The target is a pyridoxamine 5'-phosphate oxidase N-terminal domain-containing protein.

Target sequence: MGIKLTKSDITFIKQLPIGRLATATEDCEPIVRPVWPVFDGVYVYIASDPDTPKLEQIESNPQVSIVFDDYDPNNWSNIKGVRIQGEAELLWNGEEYRYAHDLLKEKYPEYRTEEGGWKEGDLPIIKITPTFVNRWSSGSSWKK

Starting minibinder sequence: GSSSLSASAARRLRIAIILAINLGRANANVDDPDEQWTPEEIVEEVLDMLEKLAADDDDDDDDQ

Folding the sequences together gives this model.
């Protein structure tokens, strides 16, 4: 059964610099942290430093969730969020890696600097394939 | 021989083509036509991406 990521969802996600990625330990303990994702309409890509716990978690349990939100604490009438659940895998090299790397460098100026940049193979890129989507906004059905 | 397309221009074109393909793929599971990407909208997204990528490459030309 396919994922229903609408044009509105894709546009919303593309505008946001930060997502919150949830992974699970081998014992199913949830862990969440902010990440710098790009979204091309089909896949989410996130660069990660090597040897971090989230990589081990993804390798043992590829089921992940990422949430995107835009809340103004001074204007609650204009809030939005999208949660994508999916399966993660790690890319280290190759054509898809280079594609994702270029998208990340376009979205995040830090990745174009000497300090923040990297060469293919130095860092993994997390690829999330969406399997479920949920969304909410002010004045929507979930605002009960 | 010489190439008709620079390495950086070829890279940008590759990204644009993959993006267009994936936006079209995203339509497959969407029933509401108002929530699908039209061919014109996909072209606009691709051209916007190409402009951004070209501007990023030009920022590397600070050596005067």
């Amino acid at each position: 059964m396919g994922i229903k990521l609408t044009k509105s969802d894709i546009t919303f996600i593309k505008q946001l610099p930060i997502g919150r990625l949830a992974t699970a330990t081998e014992d199913c303990e949830p862990i969440v942290r902010p990440v710098w994702p790009v979204f091309d309409g089909v896949y989410v890509y996130i660069a990660s430093d090597p040897d971090t716990p989230k990589l081990e978690q993804i390798e043992s349990n590829p089921q992940v969730s990422i949430v995107f939100d835009d809340y103004d604490p001074n204007n609650w009438s204009n809030i939005k969020g999208v949660r994508i659940q999916g399966e993660a895998e790690l890319l280290w090299n190759g054509e898809e890696y280079r594609y994702a790397h270029d998208l990340l460098k376009e979205k995040y100026p830090e990745y174009r600097t000497e300090e923040g940049g990297w060469k293919e193979g130095d860092l993994p890129i997390i690829k999330i394939t969406p399997t479920f989507v949920n969304r909410w906004s002010s004045g929507s059905s979930w605002k009960k | 021989g010489s190439s008709s397309l620079s390495a950086s221009a070829a890279r940008r074109l590759r990204i644009a083509i993959i993006l267009a393909i994936n936006l079209g793929r995203a339509n497959a599971n969407v029933d509401d036509p108002d929530e699908q990407w039209t061919p014109e909208e996909i072209v606009e997204e691709v051209l916007d991406m190409l402009e951004k990528l070209a501007a990023d490459d030009d920022d590397d030309d600070d050596d005067q």

All structures and outcomes described here are model predictions, and none comes from an experiment.

The first mutant is Asp56Val/Asp63Gln, both in the binder's second helix. Asp56 forms a salt bridge with target Arg112 but lies near the like-charged Glu106, while Asp63 has no stable partner. The swaps render the binder stickier in the prediction, and this mutant becomes the reference. Val56 rests against target Glu106 and Arg112, and Gln63 remains free. Relief of charge repulsion may outweigh the lost salt bridge, although neither swap is tested alone.

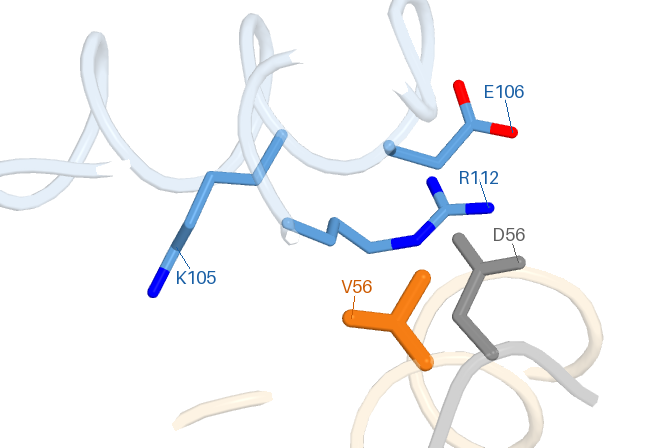
Asp56Val beside target Lys105, Glu106 and Arg112, with the old side chain gray, the new one orange and target residues blue. Throughout, dashed lines are the polar contacts of just the one model drawn; the text goes by what most predictions agree on, which may be fewer bonds.

Leu19Tyr/Arg25Glu alters the binder's first helix, where Leu19 touches target Asp40 and Arg25 touches Val42. Under these swaps, predicted binding is worse, and the reference stands. Tyr19 keeps the Asp40 contact and adds a hydrogen bond to target Lys14, while Glu25 only grazes Val42. These modest changes do not clearly explain the decline.

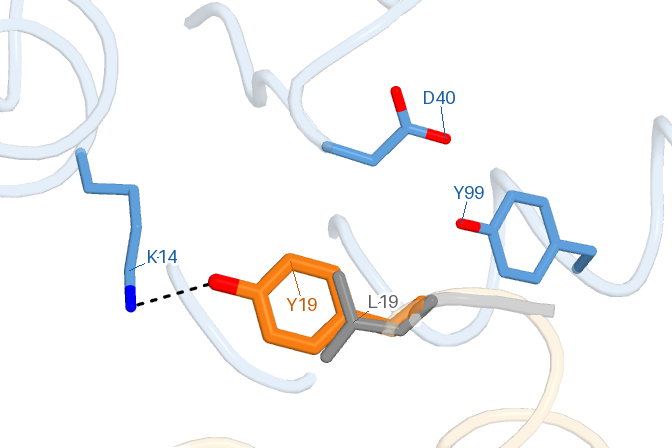
Leu19Tyr with target Lys14, Asp40 and Tyr99.

Asn22Arg replaces a first-helix residue that hydrogen-bonds to target Asp40 and touches Val42. It leaves the modelled hold tighter and is carried forward. Arg22 forms a salt bridge with target Asp40, lies against Val42 and Tyr43, and hydrogen-bonds to Tyr45. Binder Arg25 also gains a hydrogen bond to Tyr43. Arginine probably suits this patch because its long stem covers nonpolar surface while its charged tip reaches polar partners.

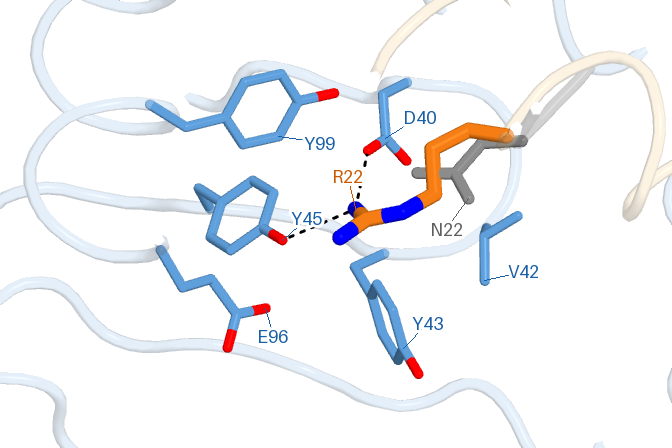
Asn22Arg with target Asp40, Val42, Tyr43, Tyr45, Glu96 and Tyr99.

Glu35Lys/Gln36Asn falls in the loop between the binder's helices. Glu35 hydrogen-bonds to target Thr6, Ser8 and the backbone of Lys7 and Ser8, and the Gln36 backbone bonds to Lys7. The pair renders the binder far less sticky in the model and is dropped. Lys35 keeps the Thr6 contact and its backbone link to Lys7 but loses the other bonds, and Asn36 scarcely reaches Lys7. A target helix begins here, and its exposed backbone amides likely favor a carboxylate over an amine.

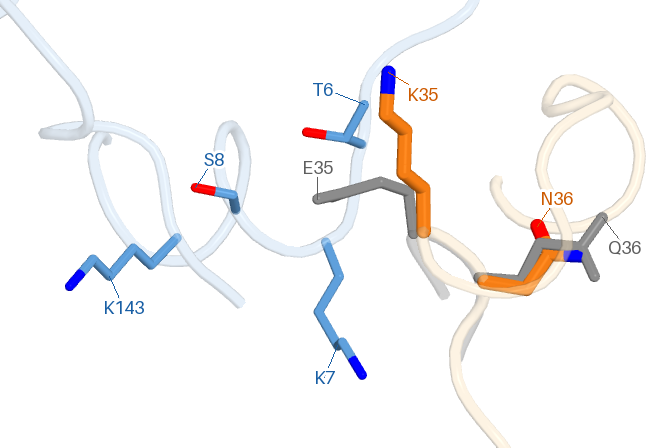
Glu35Lys/Gln36Asn with target Thr6, Lys7, Ser8 and Lys143.

Val30Ser/Lys52Trp changes a loop residue touching target Thr6 and a second-helix residue touching target Glu106. With these swaps, computed binding is far worse, so neither is kept. Ser30 nearly loses Thr6, and binder Asp31 loses its salt bridge to target Lys4. Trp52 spreads across target Asp102, Lys105, Glu106 and Arg112. A large aromatic ring may be a poor match for that charged surface, but the loosened loop could also be responsible.

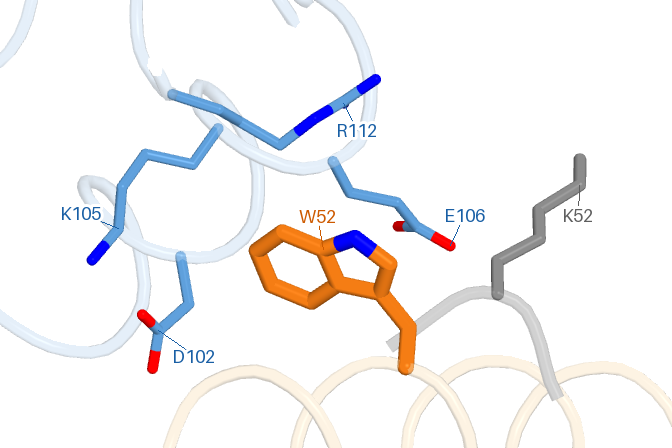
Lys52Trp with target Asp102, Lys105, Glu106 and Arg112.

In Trp37Phe/Asp59Glu, the original loop tryptophan sits against target Lys7 and Ile10, while Asp59, in the second helix, has no lasting contact. The swaps leave the predicted hold tighter, giving a new reference. Phe37 retains both neighbors, and Glu59 forms a salt bridge with target Arg112, plausibly thanks to its extra methylene. Binder Arg22 also picks up target Glu96, so the gain may have several sources.

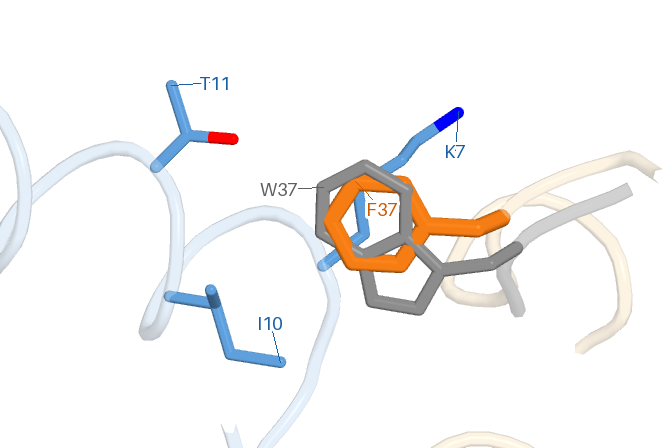
Trp37Phe with target Lys7, Ile10 and Thr11.

Glu41Ser/Glu45Ser replaces the second-helix glutamates that form salt bridges with target Lys7 and Lys14, respectively. This is predicted to render the binder much less sticky, and the reference is retained. Neither serine holds a target contact, and the binder's loop loses its Val30 and Gln36 contacts as well. Long acidic side chains appear to anchor this lysine-bearing target helix, though their individual shares are unknown.

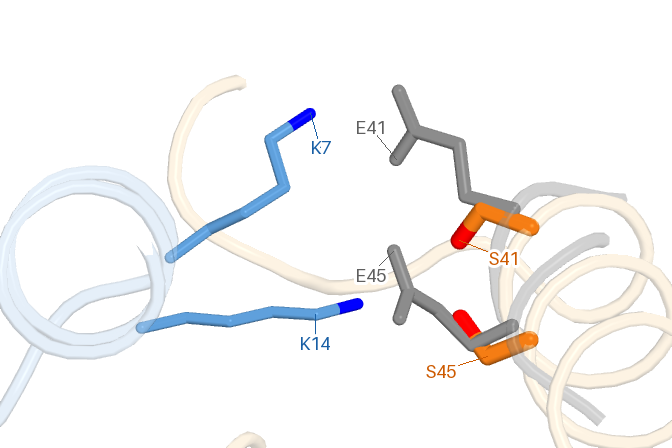
Glu41Ser/Glu45Ser with target Lys7 and Lys14.

Arg25Glu/Phe37Trp changes the arginine that touches target Val42 and bonds to Tyr43, and restores tryptophan at the position facing target Lys7 and Ile10. Under this pair, modelled binding is essentially unaffected, and the reference stays. Glu25 loses the Tyr43 bond and most of its Val42 contact, while Trp37 keeps both neighbors. Either ring seems acceptable, which hints that Glu59 mattered more in the earlier gain.

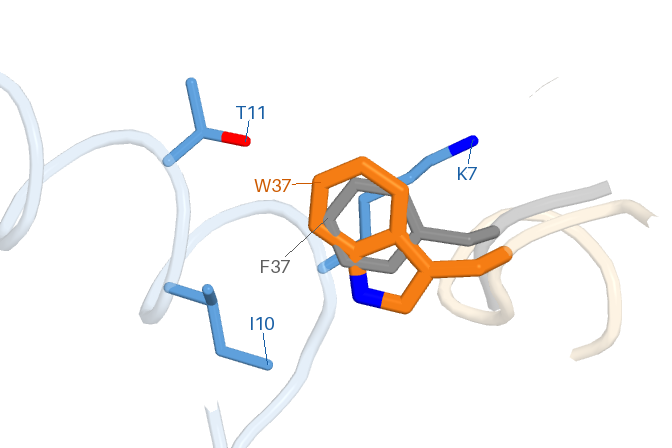
Phe37Trp with target Lys7, Ile10 and Thr11.

Arg11Asn/Ile18Val shortens two first-helix residues, the former paired by charge with target Asp102 and the latter touching Tyr99. The computed hold is left about as it was, and the swaps are not adopted. Asn11 hydrogen-bonds to Asp102, and Val18 still meets Tyr99. Each keeps its partner, which probably explains the tolerance.

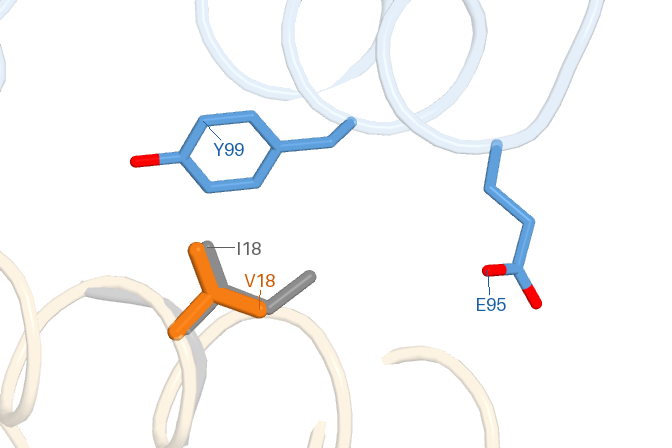
Ile18Val with target Glu95 and Tyr99.

Arg22Met/Asn29Gln also lies in the first helix. Arg22 bridges target Asp40 and Glu96, bonds to Tyr45 and covers Val42 and Tyr43, while Asn29 touches target Gly2 and bonds to the Ile3 backbone. The swaps render the binder less sticky in the prediction and are set aside. Met22 preserves the packing against Asp40, Val42 and Tyr43 but none of the polar links. Gln29 keeps the backbone bond and shifts onto Ile3. The missing charged tip at position 22 is the likelier cause.

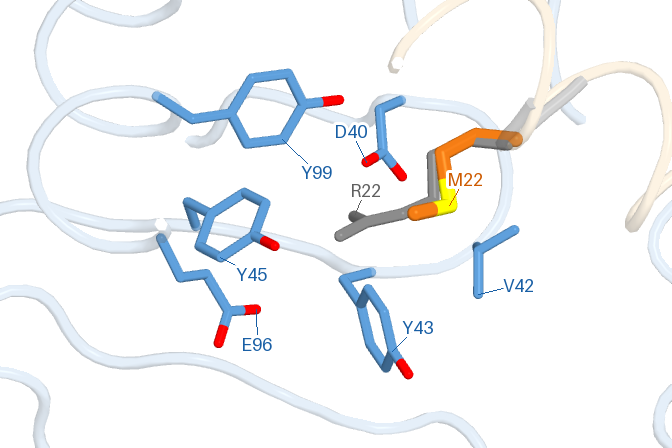
Arg22Met with target Asp40, Val42, Tyr43, Tyr45, Glu96 and Tyr99.

Leu19Tyr is next made alone, at the position touching target Asp40. Under this swap, predicted binding is about the same, and leucine is retained. Tyr19 still touches Asp40, this time without bonding to target Lys14. The site apparently has room for a ring but gains little from it.

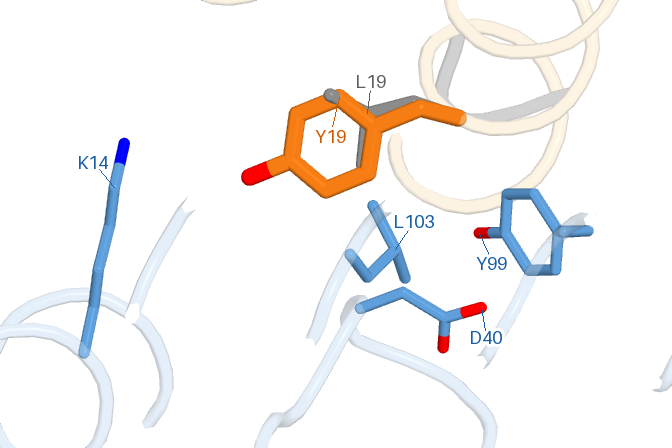
Leu19Tyr with target Lys14, Asp40, Tyr99 and Leu103.

Arg22Phe/Glu35Arg replaces both the arginine linked to target Asp40, Tyr45 and Glu96 and the glutamate bonded to target Thr6, Lys7 and Ser8. It leaves the expected hold far looser and is discarded. The model cannot place this mutant reliably on the target, so no new contacts can be described. Removing both polar anchors at once is a plausible cause.

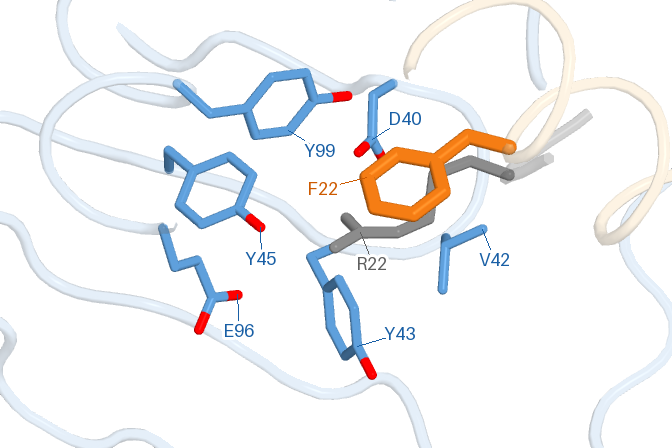
Arg22Phe with target Asp40, Val42, Tyr43, Tyr45, Glu96 and Tyr99.

Asn29Val/Asp34Trp changes the asparagine that touches target Gly2 and bonds to the Ile3 backbone, along with a loop aspartate that only brushes target Lys7. The modelled binder is rendered less sticky, and the reference stands. Val29 makes only glancing contact with target Ile3 and Lys4, and Trp34 remains peripheral. Valine has no side-chain amide to pair with the target backbone, which may account for the loss.

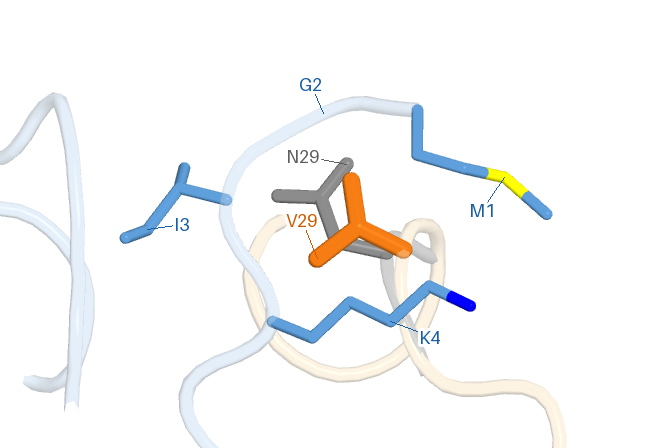
Asn29Val with target Met1, Gly2, Ile3 and Lys4.

Arg14Pro/Phe37Leu replaces a first-helix arginine paired with target Glu95 and the ring against target Lys7 and Ile10. Under these swaps, computed binding is much worse, and both are dropped. Pro14 hardly reaches Glu95, and Leu37 keeps Lys7 but loses Ile10. Binder Arg12 takes over the salt bridge to target Asp102 from Arg11, suggesting that proline distorts the helix. The loss of the ring may contribute too.

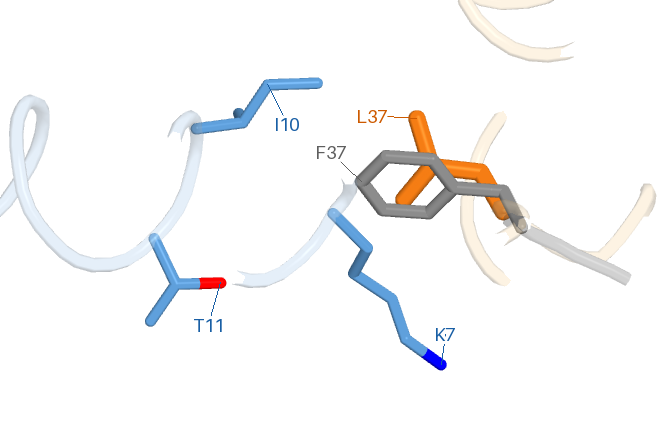
Phe37Leu with target Lys7, Ile10 and Thr11.

In Ile15Thr/Asp60Glu, the first-helix isoleucine touches target Tyr99 and Asp102, and the second-helix aspartate just skims target Lys105. The pair leaves the predicted hold tighter and becomes the reference. Thr15 keeps both contacts and adds a hydrogen bond to Asp102, while Glu60 reaches Lys105 and forms a salt bridge. Each gives a charged target residue a suitable partner, so either or both may help.

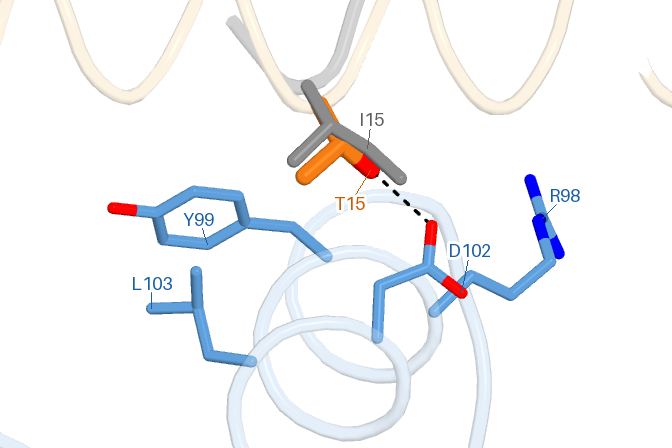
Ile15Thr with target Arg98, Tyr99, Asp102 and Leu103.

Ile17Thr/Arg25Glu combines a first-helix position that has no stable target contact with the arginine at target Val42 and Tyr43. It renders the binder no more or less sticky in the model and is not kept. Thr17 stays out of the interface, and Glu25 loses Tyr43 and only skirts Val42. The Tyr43 hydrogen bond therefore seems dispensable.

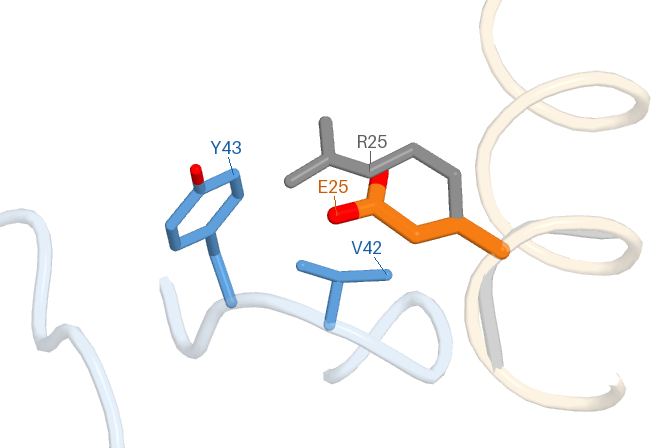
Arg25Glu with target Val42 and Tyr43.

Arg25Glu/Asp61Glu changes the same arginine, together with a second-helix aspartate that lacks a regular partner. Under these swaps, predicted binding is about unchanged, and the reference stays. Glu25 rests against target Val42, and Glu61 remains free. Lengthening an acid presumably does little unless it brings a partner within reach.

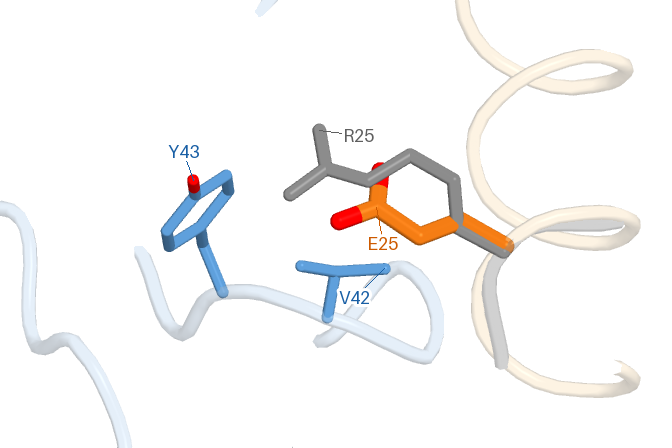
Arg25Glu beside target Val42 and Tyr43.

Asp34Glu/Gln36Thr returns to the loop, where Asp34 brushes target Lys7 and the Gln36 backbone bonds to it. The modelled hold is left much as it was, and neither swap is adopted. Glu34 stays marginal and Thr36 preserves the bond, probably because it runs through the main chain.

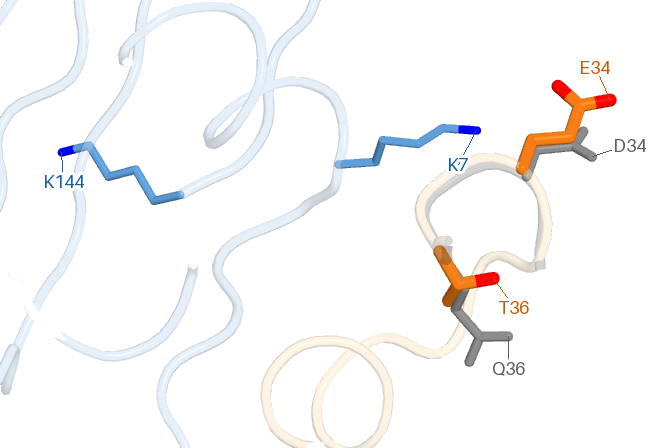
Asp34Glu/Gln36Thr with target Lys7 and Lys144.

The best design overall is Ile15Thr/Asn22Arg/Trp37Phe/Asp56Val/Asp59Glu/Asp60Glu/Asp63Gln. It is predicted to bind far better than the starting binder, with a confidently modelled interface in which binder Gln63 now bonds to the backbone of target Arg112 and Glu114.

Final sequence: GSSSLSASAARRLRTAIILAIRLGRANANVDDPDEQFTPEEIVEEVLDMLEKLAAVDDEEDDQQ

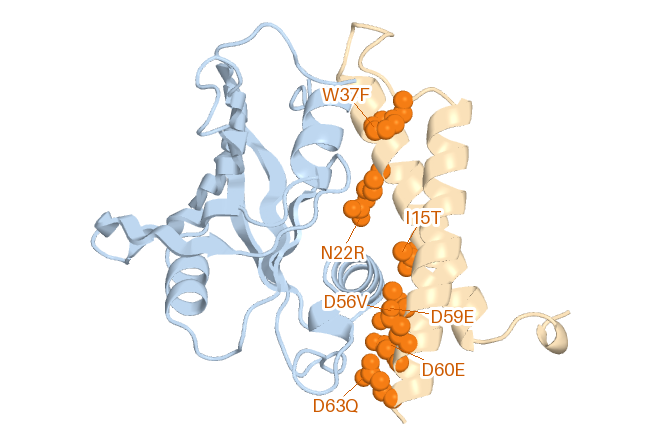
The final complex, with the target pale blue, the binder pale orange and side chains that differ from the start shown as orange spheres.

For this target, the predictions favor polar anchors matched to local charge. The clearest is arginine at binder position 22, which meets target Asp40, Glu96 and Tyr45 while covering Val42 and Tyr43. Support for the others comes from paired swaps and is less direct. The target helix running from Lys7 to Lys14 favors binder glutamates at 35, 41 and 45, with an aromatic ring at 37 against Ile10. An amide at binder 29 suits the target's N-terminal backbone.

Along the target surface from Tyr99 to Arg112, the predictions favor a small hydroxyl-bearing side chain at binder 15 for Asp102, a neutral residue at 56 beside Glu106, and glutamates at 59 and 60 long enough to reach Arg112 and Lys105. Binder positions 11, 17, 18, 19, 25 and 61 appear fairly tolerant, as do 34 and 36 for Asp34Glu/Gln36Thr, although Leu19Tyr/Arg25Glu fares worse as a pair in an early background.

The mutants with weaker predicted binding argue against nonpolar residues at binder 22 or 29, positive charge at 35, short neutral residues at 41 and 45, and proline within the first helix. Serine at 30 combined with tryptophan at 52 is also disfavored, despite the broader contact that the tryptophan makes.